# Antibody recognition of a winged helix-turn-helix protein

The target was a winged helix-turn-helix domain-containing protein from Bacteroidales.

Target sequence (residues cited without a prefix): MKEKIGTNAGIIWTYLDAEGSKSLKEIKKACKLTEKDMYAALGWLAREGKIAFNELKDDLQVVLL

Starting antibody Fv (heavy chain H: and light chain L:, each numbered sequentially): VH: QVQLVQSGAEVKKPGASVKVSCKAFGYTFTKYNIHWVRQAPGQGLEWVGWINPILNKTNYAQKFQGRVTMTRDTSISTAYMELSRLRSDDTAVYYCARQKLGSRDFDIWGQGTMVTVSS VL: DIQMTQSPSSVSASVGDRVTIACRASESIGDDLNWYQQRPGKAPQLLIYAASNLQSGVPSRFSGSGSGTDFTLTINSLQPEDFATYYCQQNRNGLATFGGGTKLEIK

The two are predicted to dock like this:
Amino acid sequence: MKEKIGTNAGIIWTYLDAEGSKSLKEIKKACKLTEKDMYAALGWLAREGKIAFNELKDDLQVVLL
Amino acid sequence: QVQLVQSGAEVKKPGASVKVSCKAFGYTFTKYNIHWVRQAPGQGLEWVGWINPILNKTNYAQKFQGRVTMTRDTSISTAYMELSRLRSDDTAVYYCARQKLGSRDFDIWGQGTMVTVSS
Amino acid sequence: DIQMTQSPSSVSASVGDRVTIACRASESIGDDLNWYQQRPGKAPQLLIYAASNLQSGVPSRFSGSGSGTDFTLTINSLQPEDFATYYCQQNRNGLATFGGGTKLEIK
């Protein structure tokens, strides 16, 4: 689990760095993650201070810091 | 020991293609992006692009769009760069280098592969 | 794309000298600036990451400073093995770029 979370965090980071800020729906689709795996990886990135969140009407936007 | 080992030197004619391999040892291949960087004789470093080995996602410098293809085989921990429609100014040493996911630096480099394009 | 301008293009110096190499980014990159050393005929090696952090095994006579657009590599008390080419590099937005390099030669 720990290795999987870190790997998924790196995948999301790489995607956001290349493509800019993205919604959770966009991240899930582009990174080919389950919702559970995506949130675990986002938690990892948030704990490391790598991302912030902006609220959208029906979603969240993830921004690299 | 952590290392990247590249395929041997290539001599090609203009218009041909070349495919360089980069095999990873001593670390978990899927935890790093692989970048390709070239250096023409007597010149500086020029970034070509990267591949993320999990998603098979790539990003290329604009100069190489349409001529470069980066691939990988995760079962043998190997990345590849193929450059097509070669011309004499593609003569260079081609390096692979790894980037830890979440970092920006290239901490381990391959030994380089000389590609010579001559008529 | 973020352009990296490195100066000087070459430096002639003696063992024991202090050398400073500059790197400028075309837009702010925070502290996301890396330095590499390349000895003749060898692959580049990471020297400094995130502007000021020495990579493991790098002698303390090397130091990096700067943030935003202006960065400096300093070598205190040059040694014979330091005569090499130095490159700065940034890697933001999924696009990496290198400075043009600074060749450090023995006087």
């Amino acid at each position: 689990m720990k290795e999987k979370i870190g790997t998924n965090a790196g995948i999301i980071w790489t995607y956001l760095d290349a493509e800019g800020s993205k919604s959770l729906k966009e991240i899930k689709k582009a990174c080919k993650l389950t919702e559970k795996d995506m949130y675990a990886a986002l938690g990892w990135l948030a704990r490391e201070g790598k991302i912030a969140f902006n609220e959208l009407k029906d979603d969240l936007q993830v921004v690299l810091l | 020991q952590v290392q990247l080992v590249q395929s041997g030197a290539e001599v090609k004619k203009p218009g041909a293609s070349v495919k360089v391999s980069c095999k990873a040892f001593g670390y978990t291949f899927t935890k790093y992006n692989i970048h390709w960087v070239r250096q023409a004789p007597g010149q500086g470093l020029e970034w070509v692009g990267w591949i993320n080995p999990i998603l098979n996602k790539t990003n290329y410098a604009q100069k190489f769009q349409g001529r470069v293809t980066m691939t990988r085989d995760t079962s043998i921990s190997t990345a590849y760069m193929e450059l097509s429609r070669l011309r004499s100014d593609d003569t260079a040493v081609y390096y692979c280098a790894r980037q830890k996911l979440g970092s920006r630096d290239f901490d381990i480099w391959g030994q380089g592969t000389m590609v010579t394009v001559s008529s | 794309d973020i352009q990296m301008t490195q100066s000087p293009s070459s430096v002639s110096a003696s063992v024991g000298d202090r050398v400073t190499i500059a790197c400028r980014a075309s837009e702010s990159i925070g502290d996301d600036l890396n330095w590499y050393q390349q000895r003749p005929g060898k692959a580049p090696q990471l020297l400094i990451y995130a502007a000021s952090n020495l990579q493991s095994g790098v002698p303390s006579r090397f130091s990096g400073s700067g943030s935003g657009t202006d960065f400096t590599l300093t070598i205190n008390s040059l040694q014979p093995e330091d005569f090499a080419t130095y490159y700065c590099q940034q890697n933001r937005n999924g696009l990496a770029t290198f400075g043009g390099g600074t060749k450090l030669e023995i006087k």

Every structure and every effect on binding was a computational prediction, not a measurement.

## H:S103→F

H:S103→F likely gave a better binder than the starting antibody, and the variant became the working design. Serine and phenylalanine both only grazed W13, so the benefit may have been indirect. H:L101 gained packing against I11 and T14, and the H:G102 backbone formed a hydrogen bond to T14, while H:W50 lost its packing there.

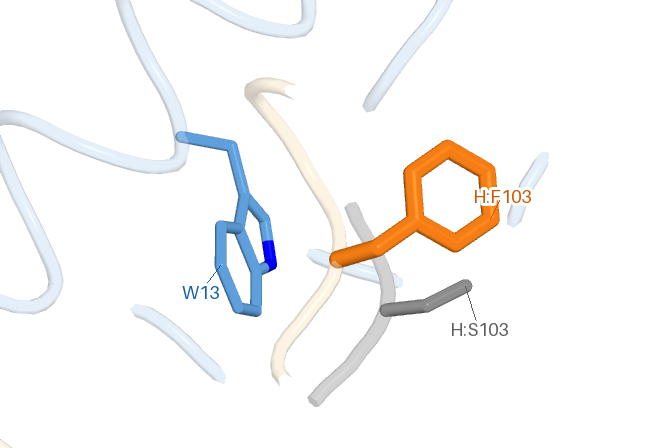
H:S103→F beside W13, with the old side chain gray, the new one orange and the target blue. In every panel, a dashed line is a polar contact in that particular model; the text goes by what most predictions agree on, which may be fewer bonds.

## H:K31→N

With H:K31→N applied, binding was expected to persist about unchanged, and the replacement was not kept. Lysine had formed a salt bridge with E3 and rested against T7, whereas asparagine hydrogen-bonded to T7. Amid small rearrangements elsewhere, one polar interaction may have compensated for another.

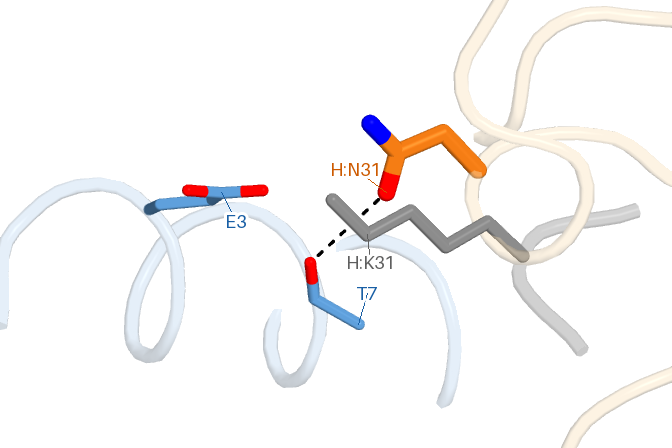
H:K31→N near target residues E3 and T7.

## H:K57→A/L:N93→K

Predicted binding with H:K57→A/L:N93→K worsened sharply, and the complex could not be modelled reliably. H:K57 had paired with the negative charge of E19, which alanine cannot do, and L:N93 had made a backbone hydrogen bond to D17. Either replacement could have been responsible.

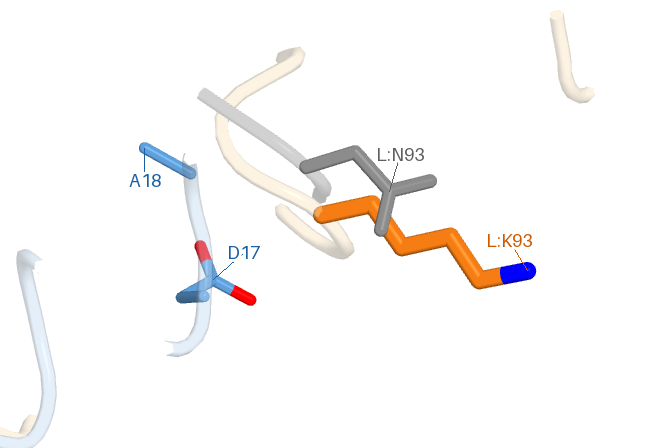
L:N93→K near D17 and A18.

## H:G102→L

H:G102→L likely made the antibody a much looser binder, with no dependable pose. The glycine backbone had hydrogen-bonded to T14. Having no side chain, glycine probably let the CDR-H3 loop approach the target helix more closely than leucine could.

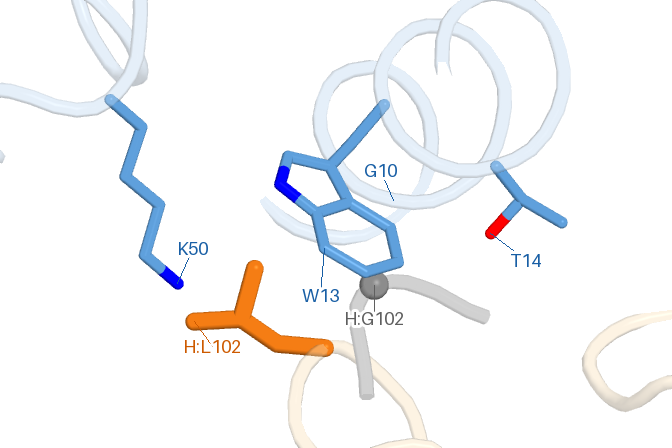
H:G102→L overlaid on the earlier pose, with G10, W13, T14 and K50.

## H:L101→F

The prediction for H:L101→F put binding far down and left the pose uncertain. Leucine had lain against G10, I11 and T14. A glycine such as G10 leaves a shallow hollow on a helix, which may have suited leucine but not a larger, rigid ring.

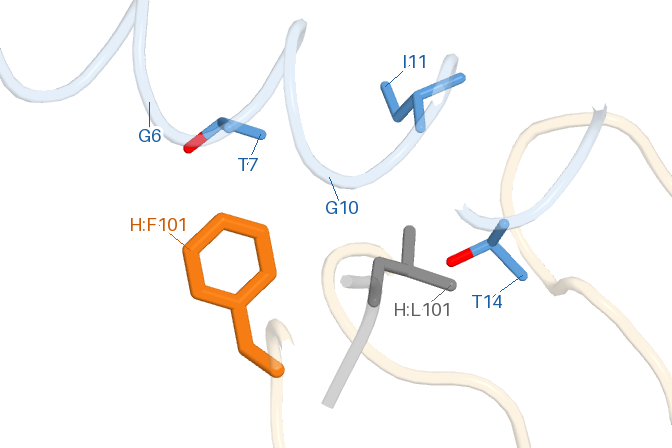
H:L101→F overlaid on the earlier pose, with G6, T7, G10, I11 and T14.

## H:W50→Y/H:L55→F

H:W50→Y/H:L55→F likely produced a far poorer binder than the working design, and no convincing complex emerged. H:W50 had covered A18, while H:L55 had nestled against I11, C31 and K32. The pair preserved aromatic and hydrophobic character, suggesting that shape mattered at one or both sites.

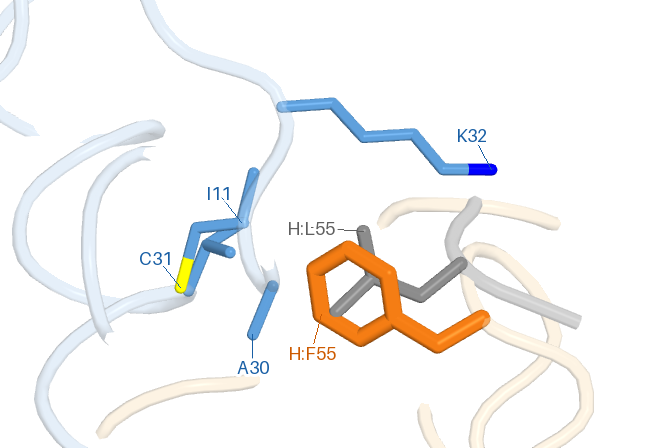
H:L55→F among I11, A30, C31 and K32.

## H:L101→D/H:G102→D

When H:L101→D/H:G102→D was applied, the hold on the target was expected to weaken greatly. The original residues had supplied packing on G10, I11 and T14 and a backbone hydrogen bond to T14. The variant could not be placed reliably, plausibly because burying carboxylates against this uncharged patch was costly.

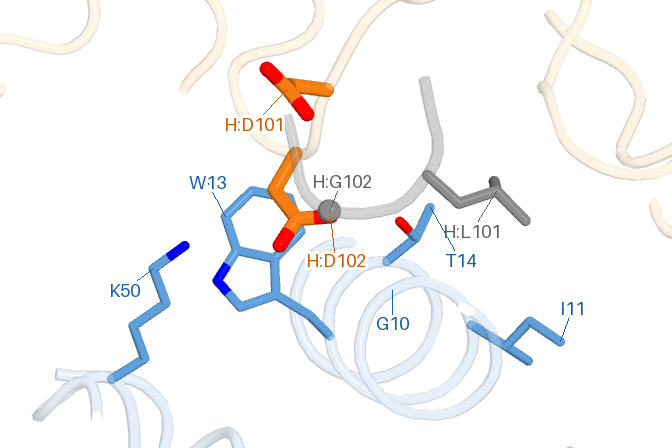
H:L101→D/H:G102→D overlaid on the earlier pose, with G10, I11, W13, T14 and K50.

## H:L101→S/H:R104→P

Modelled binding with H:L101→S/H:R104→P deteriorated severely, leaving no trustworthy pose. Arginine had lain against W13 and formed a salt bridge with D17. Proline lacks that reach and charge, and serine offers little of leucine's nonpolar surface, so both may have contributed.

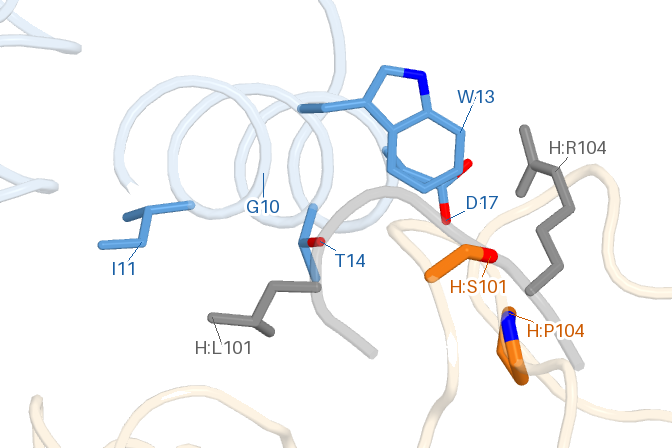
H:L101→S/H:R104→P overlaid on the earlier pose, with G10, I11, W13, T14 and D17.

## H:F103→T

H:F103→T likely made binding neither tighter nor looser, and the working design kept phenylalanine. Threonine brushed W13 just as lightly, which suggested that an aromatic ring was unnecessary here.

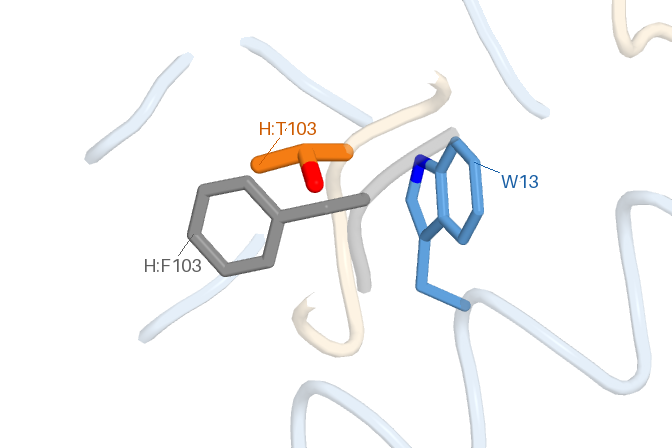
H:F103→T beside W13.

## L:N91→S

The computed call for L:N91→S was a steep drop in binding, with the pose unresolved. Asparagine had made only glancing contact with D17, so its target contacts did not explain the loss.

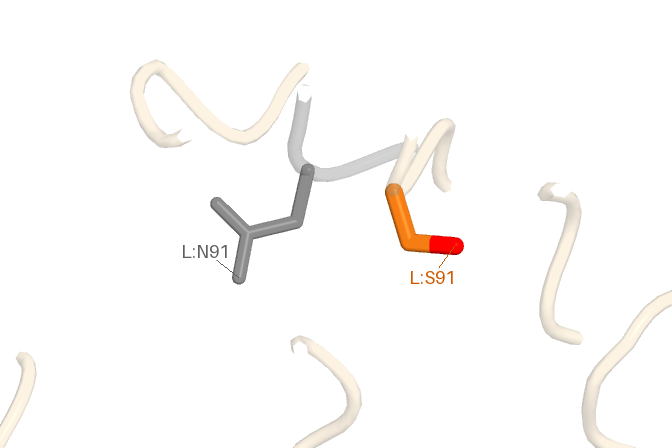
L:N91→S overlaid on the earlier pose, with no target residue near enough to draw.

## H:N33→I

H:N33→I likely yielded a better binder and was carried forward. Asparagine had scarcely reached T14, whereas isoleucine packed against it, although H:L55 lost its packing on K32. Threonine carries a methyl group as well as a hydroxyl, and a nonpolar partner probably made better use of that surface.

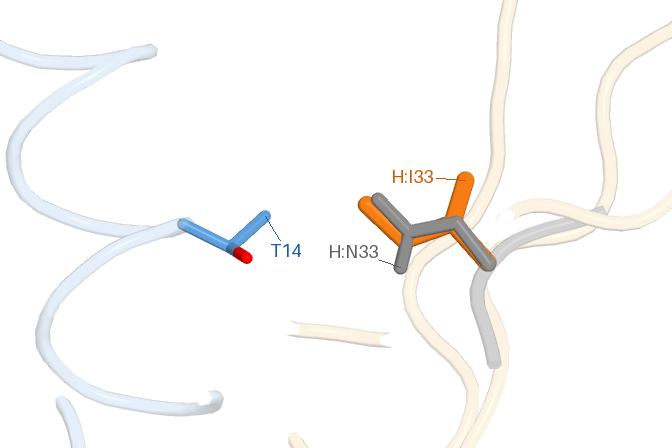
H:N33→I beside T14.

## H:N52→L/H:F103→T

With H:N52→L/H:F103→T applied, binding was expected to strengthen, and both replacements entered the working design. Leucine just reached T14, where asparagine had made no steady contact, and H:103 still skimmed W13. H:K57 gained packing and a salt bridge with E19, and H:L55 regained K32, while H:K31 left T7 and H:G102 lost backbone hydrogen bonds to G10 and T14.

The earlier neutrality of H:F103→T pointed toward leucine as the source of the gain, but that comparison had preceded H:N33→I.

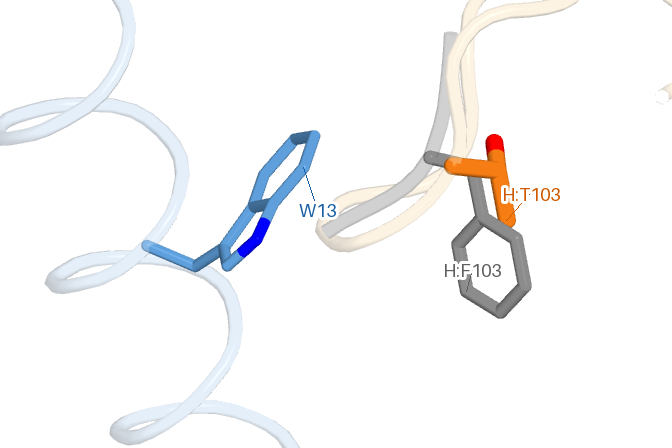
H:F103→T beside W13.

## H:I54→W/L:R92→K

Predicted binding with H:I54→W/L:R92→K worsened greatly, and the pose shifted. Isoleucine had sat on I11, whereas tryptophan lay against Y15 and hydrogen-bonded to the A30 backbone. L:92 lost its faint contact with D17.

H:L55 moved from I11 and C31 to Y15, H:K31 traded its E3 salt bridge for packing on I11, and H:L52 met E19. The bulky indole may have displaced the antibody, though it was not tested alone.

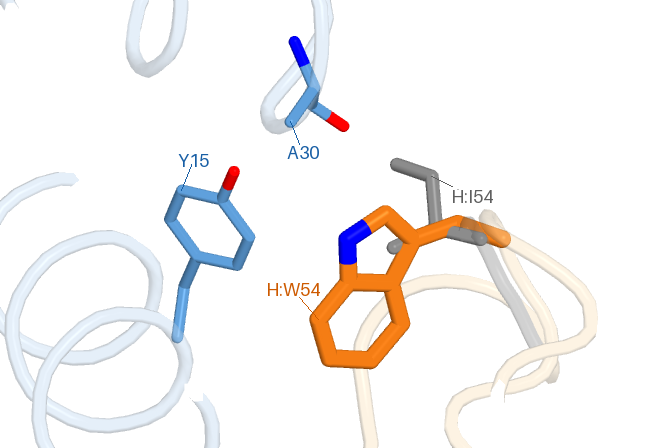
H:I54→W with Y15 and A30, the previous binder overlaid on the new pose.

## H:L55→I

H:L55→I likely left the antibody about as tight a binder as before, and leucine was retained. Isoleucine kept the packing on I11, C31 and K32 and added a backbone hydrogen bond to K32. H:L52 also settled against T14 and H:K57 against Y15, but the added contacts brought no clear predicted benefit.

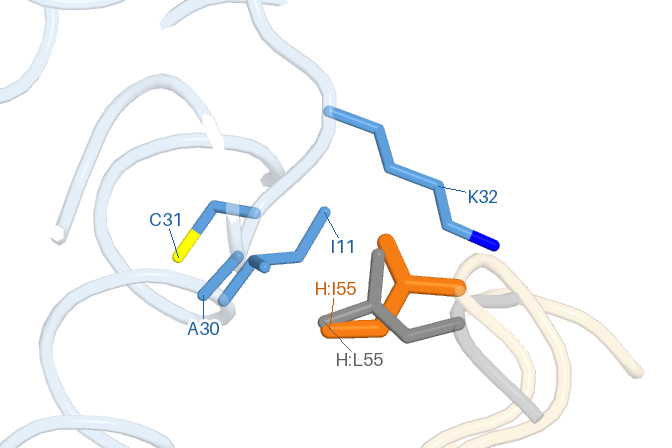
H:L55→I among I11, A30, C31 and K32.

## H:R104→Y/L:N93→P

For H:R104→Y/L:N93→P, computed binding was far down, without a credible pose. Tyrosine might have matched arginine's packing on W13, but not its salt bridge with D17. Proline, which lacks an amide hydrogen, may also have disrupted the backbone hydrogen bond from L:93 to D17.

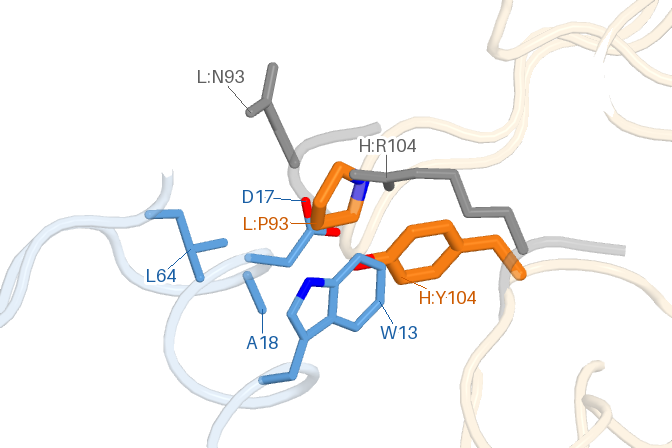
H:R104→Y/L:N93→P overlaid on the earlier pose, with W13, D17, A18 and target residue L64.

## H:G102→M

H:G102→M likely gave a much poorer binder, whose position remained undetermined. By now glycine only lightly touched G10, W13, T14 and K50. Its apparent importance even without the T14 hydrogen bond supported the idea that the site lacked room for a large side chain.

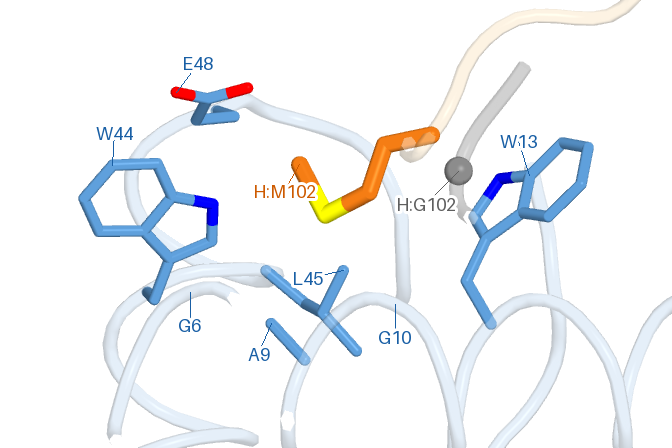
H:G102→M with target residues G6, A9, G10, W13, W44, L45 and E48.

## L:N93→D/L:G94→A

Under L:N93→D/L:G94→A, binding was expected to weaken drastically, and no reliable complex was found. Both original residues had made backbone hydrogen bonds to D17. The new aspartate may have repelled D17, or alanine may have distorted a turn that required glycine.

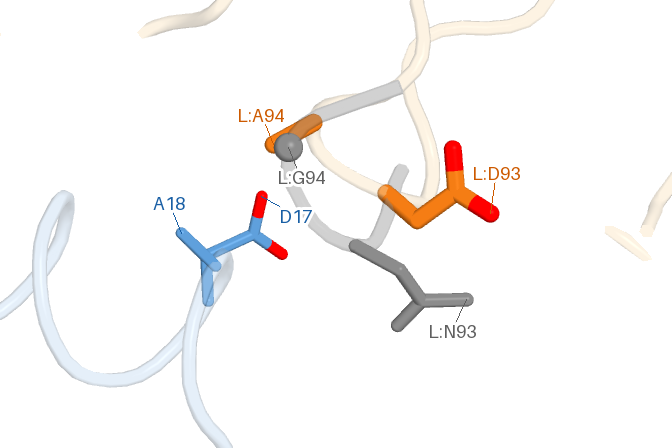
L:N93→D/L:G94→A overlaid on the earlier pose, with D17 and A18.

## H:L52→I

Modelled binding with H:L52→I worsened, so leucine stayed. Both isomers only grazed T14, and the variant even gained packing of H:K57 on Y15 and a backbone hydrogen bond from H:G102 to T14. The contacts did not account for the decline.

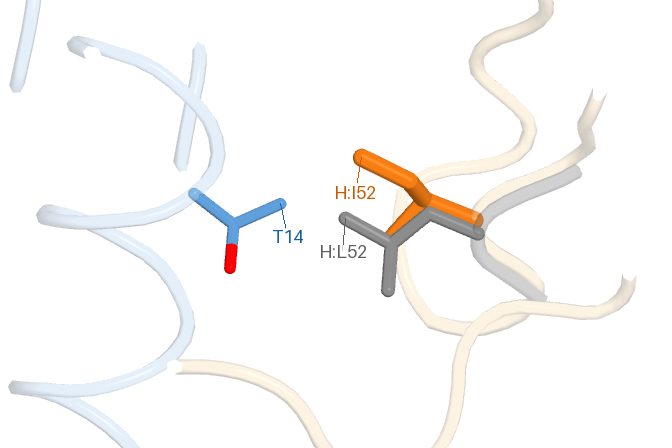
H:L52→I beside T14.

## H:N33→I/H:N52→L/H:S103→T

The best design overall carried H:N33→I/H:N52→L/H:S103→T. It was predicted to bind far better than the starting antibody, and its interface was modelled with confidence.

Final sequence: VH: QVQLVQSGAEVKKPGASVKVSCKAFGYTFTKYIIHWVRQAPGQGLEWVGWILPILNKTNYAQKFQGRVTMTRDTSISTAYMELSRLRSDDTAVYYCARQKLGTRDFDIWGQGTMVTVSS VL: DIQMTQSPSSVSASVGDRVTIACRASESIGDDLNWYQQRPGKAPQLLIYAASNLQSGVPSRFSGSGSGTDFTLTINSLQPEDFATYYCQQNRNGLATFGGGTKLEIK

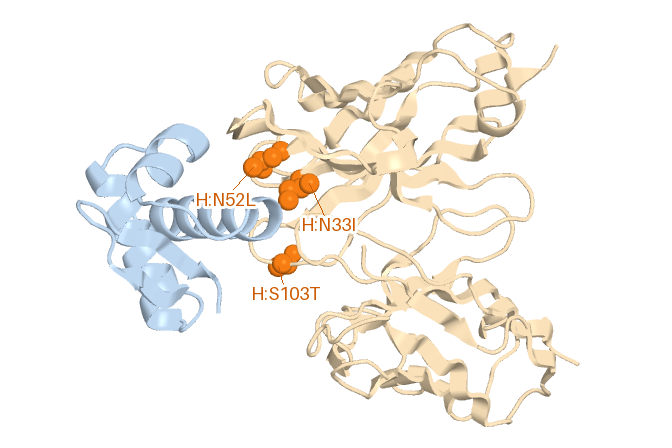
The final complex, with the target pale blue, the binder pale orange and the side chains changed from the start as orange spheres.

The predictions favored closely fitting nonpolar side chains along the target helix: H:L101 on G10, H:I54 and H:L55 on I11, H:I33 on T14 and H:W50 on A18. Leucine or isoleucine served at H:55, which also reached C31 and K32, but leucine was preferred at H:52. Around this core, they favored positive charges at H:R104 and H:K57, facing D17 and E19, with the backbones of L:N93 and L:G94 also holding D17. There was more latitude at H:31, which accepted lysine or asparagine, and at H:103, which accepted phenylalanine or threonine.

They argued most directly against replacing H:G102 with a large residue, enlarging H:L101 to phenylalanine or shortening L:N91 to serine. Paired replacements also cautioned against aromatic bulk near I11, acidic residues at H:101 and H:102, and disturbing the partners of D17 and E19.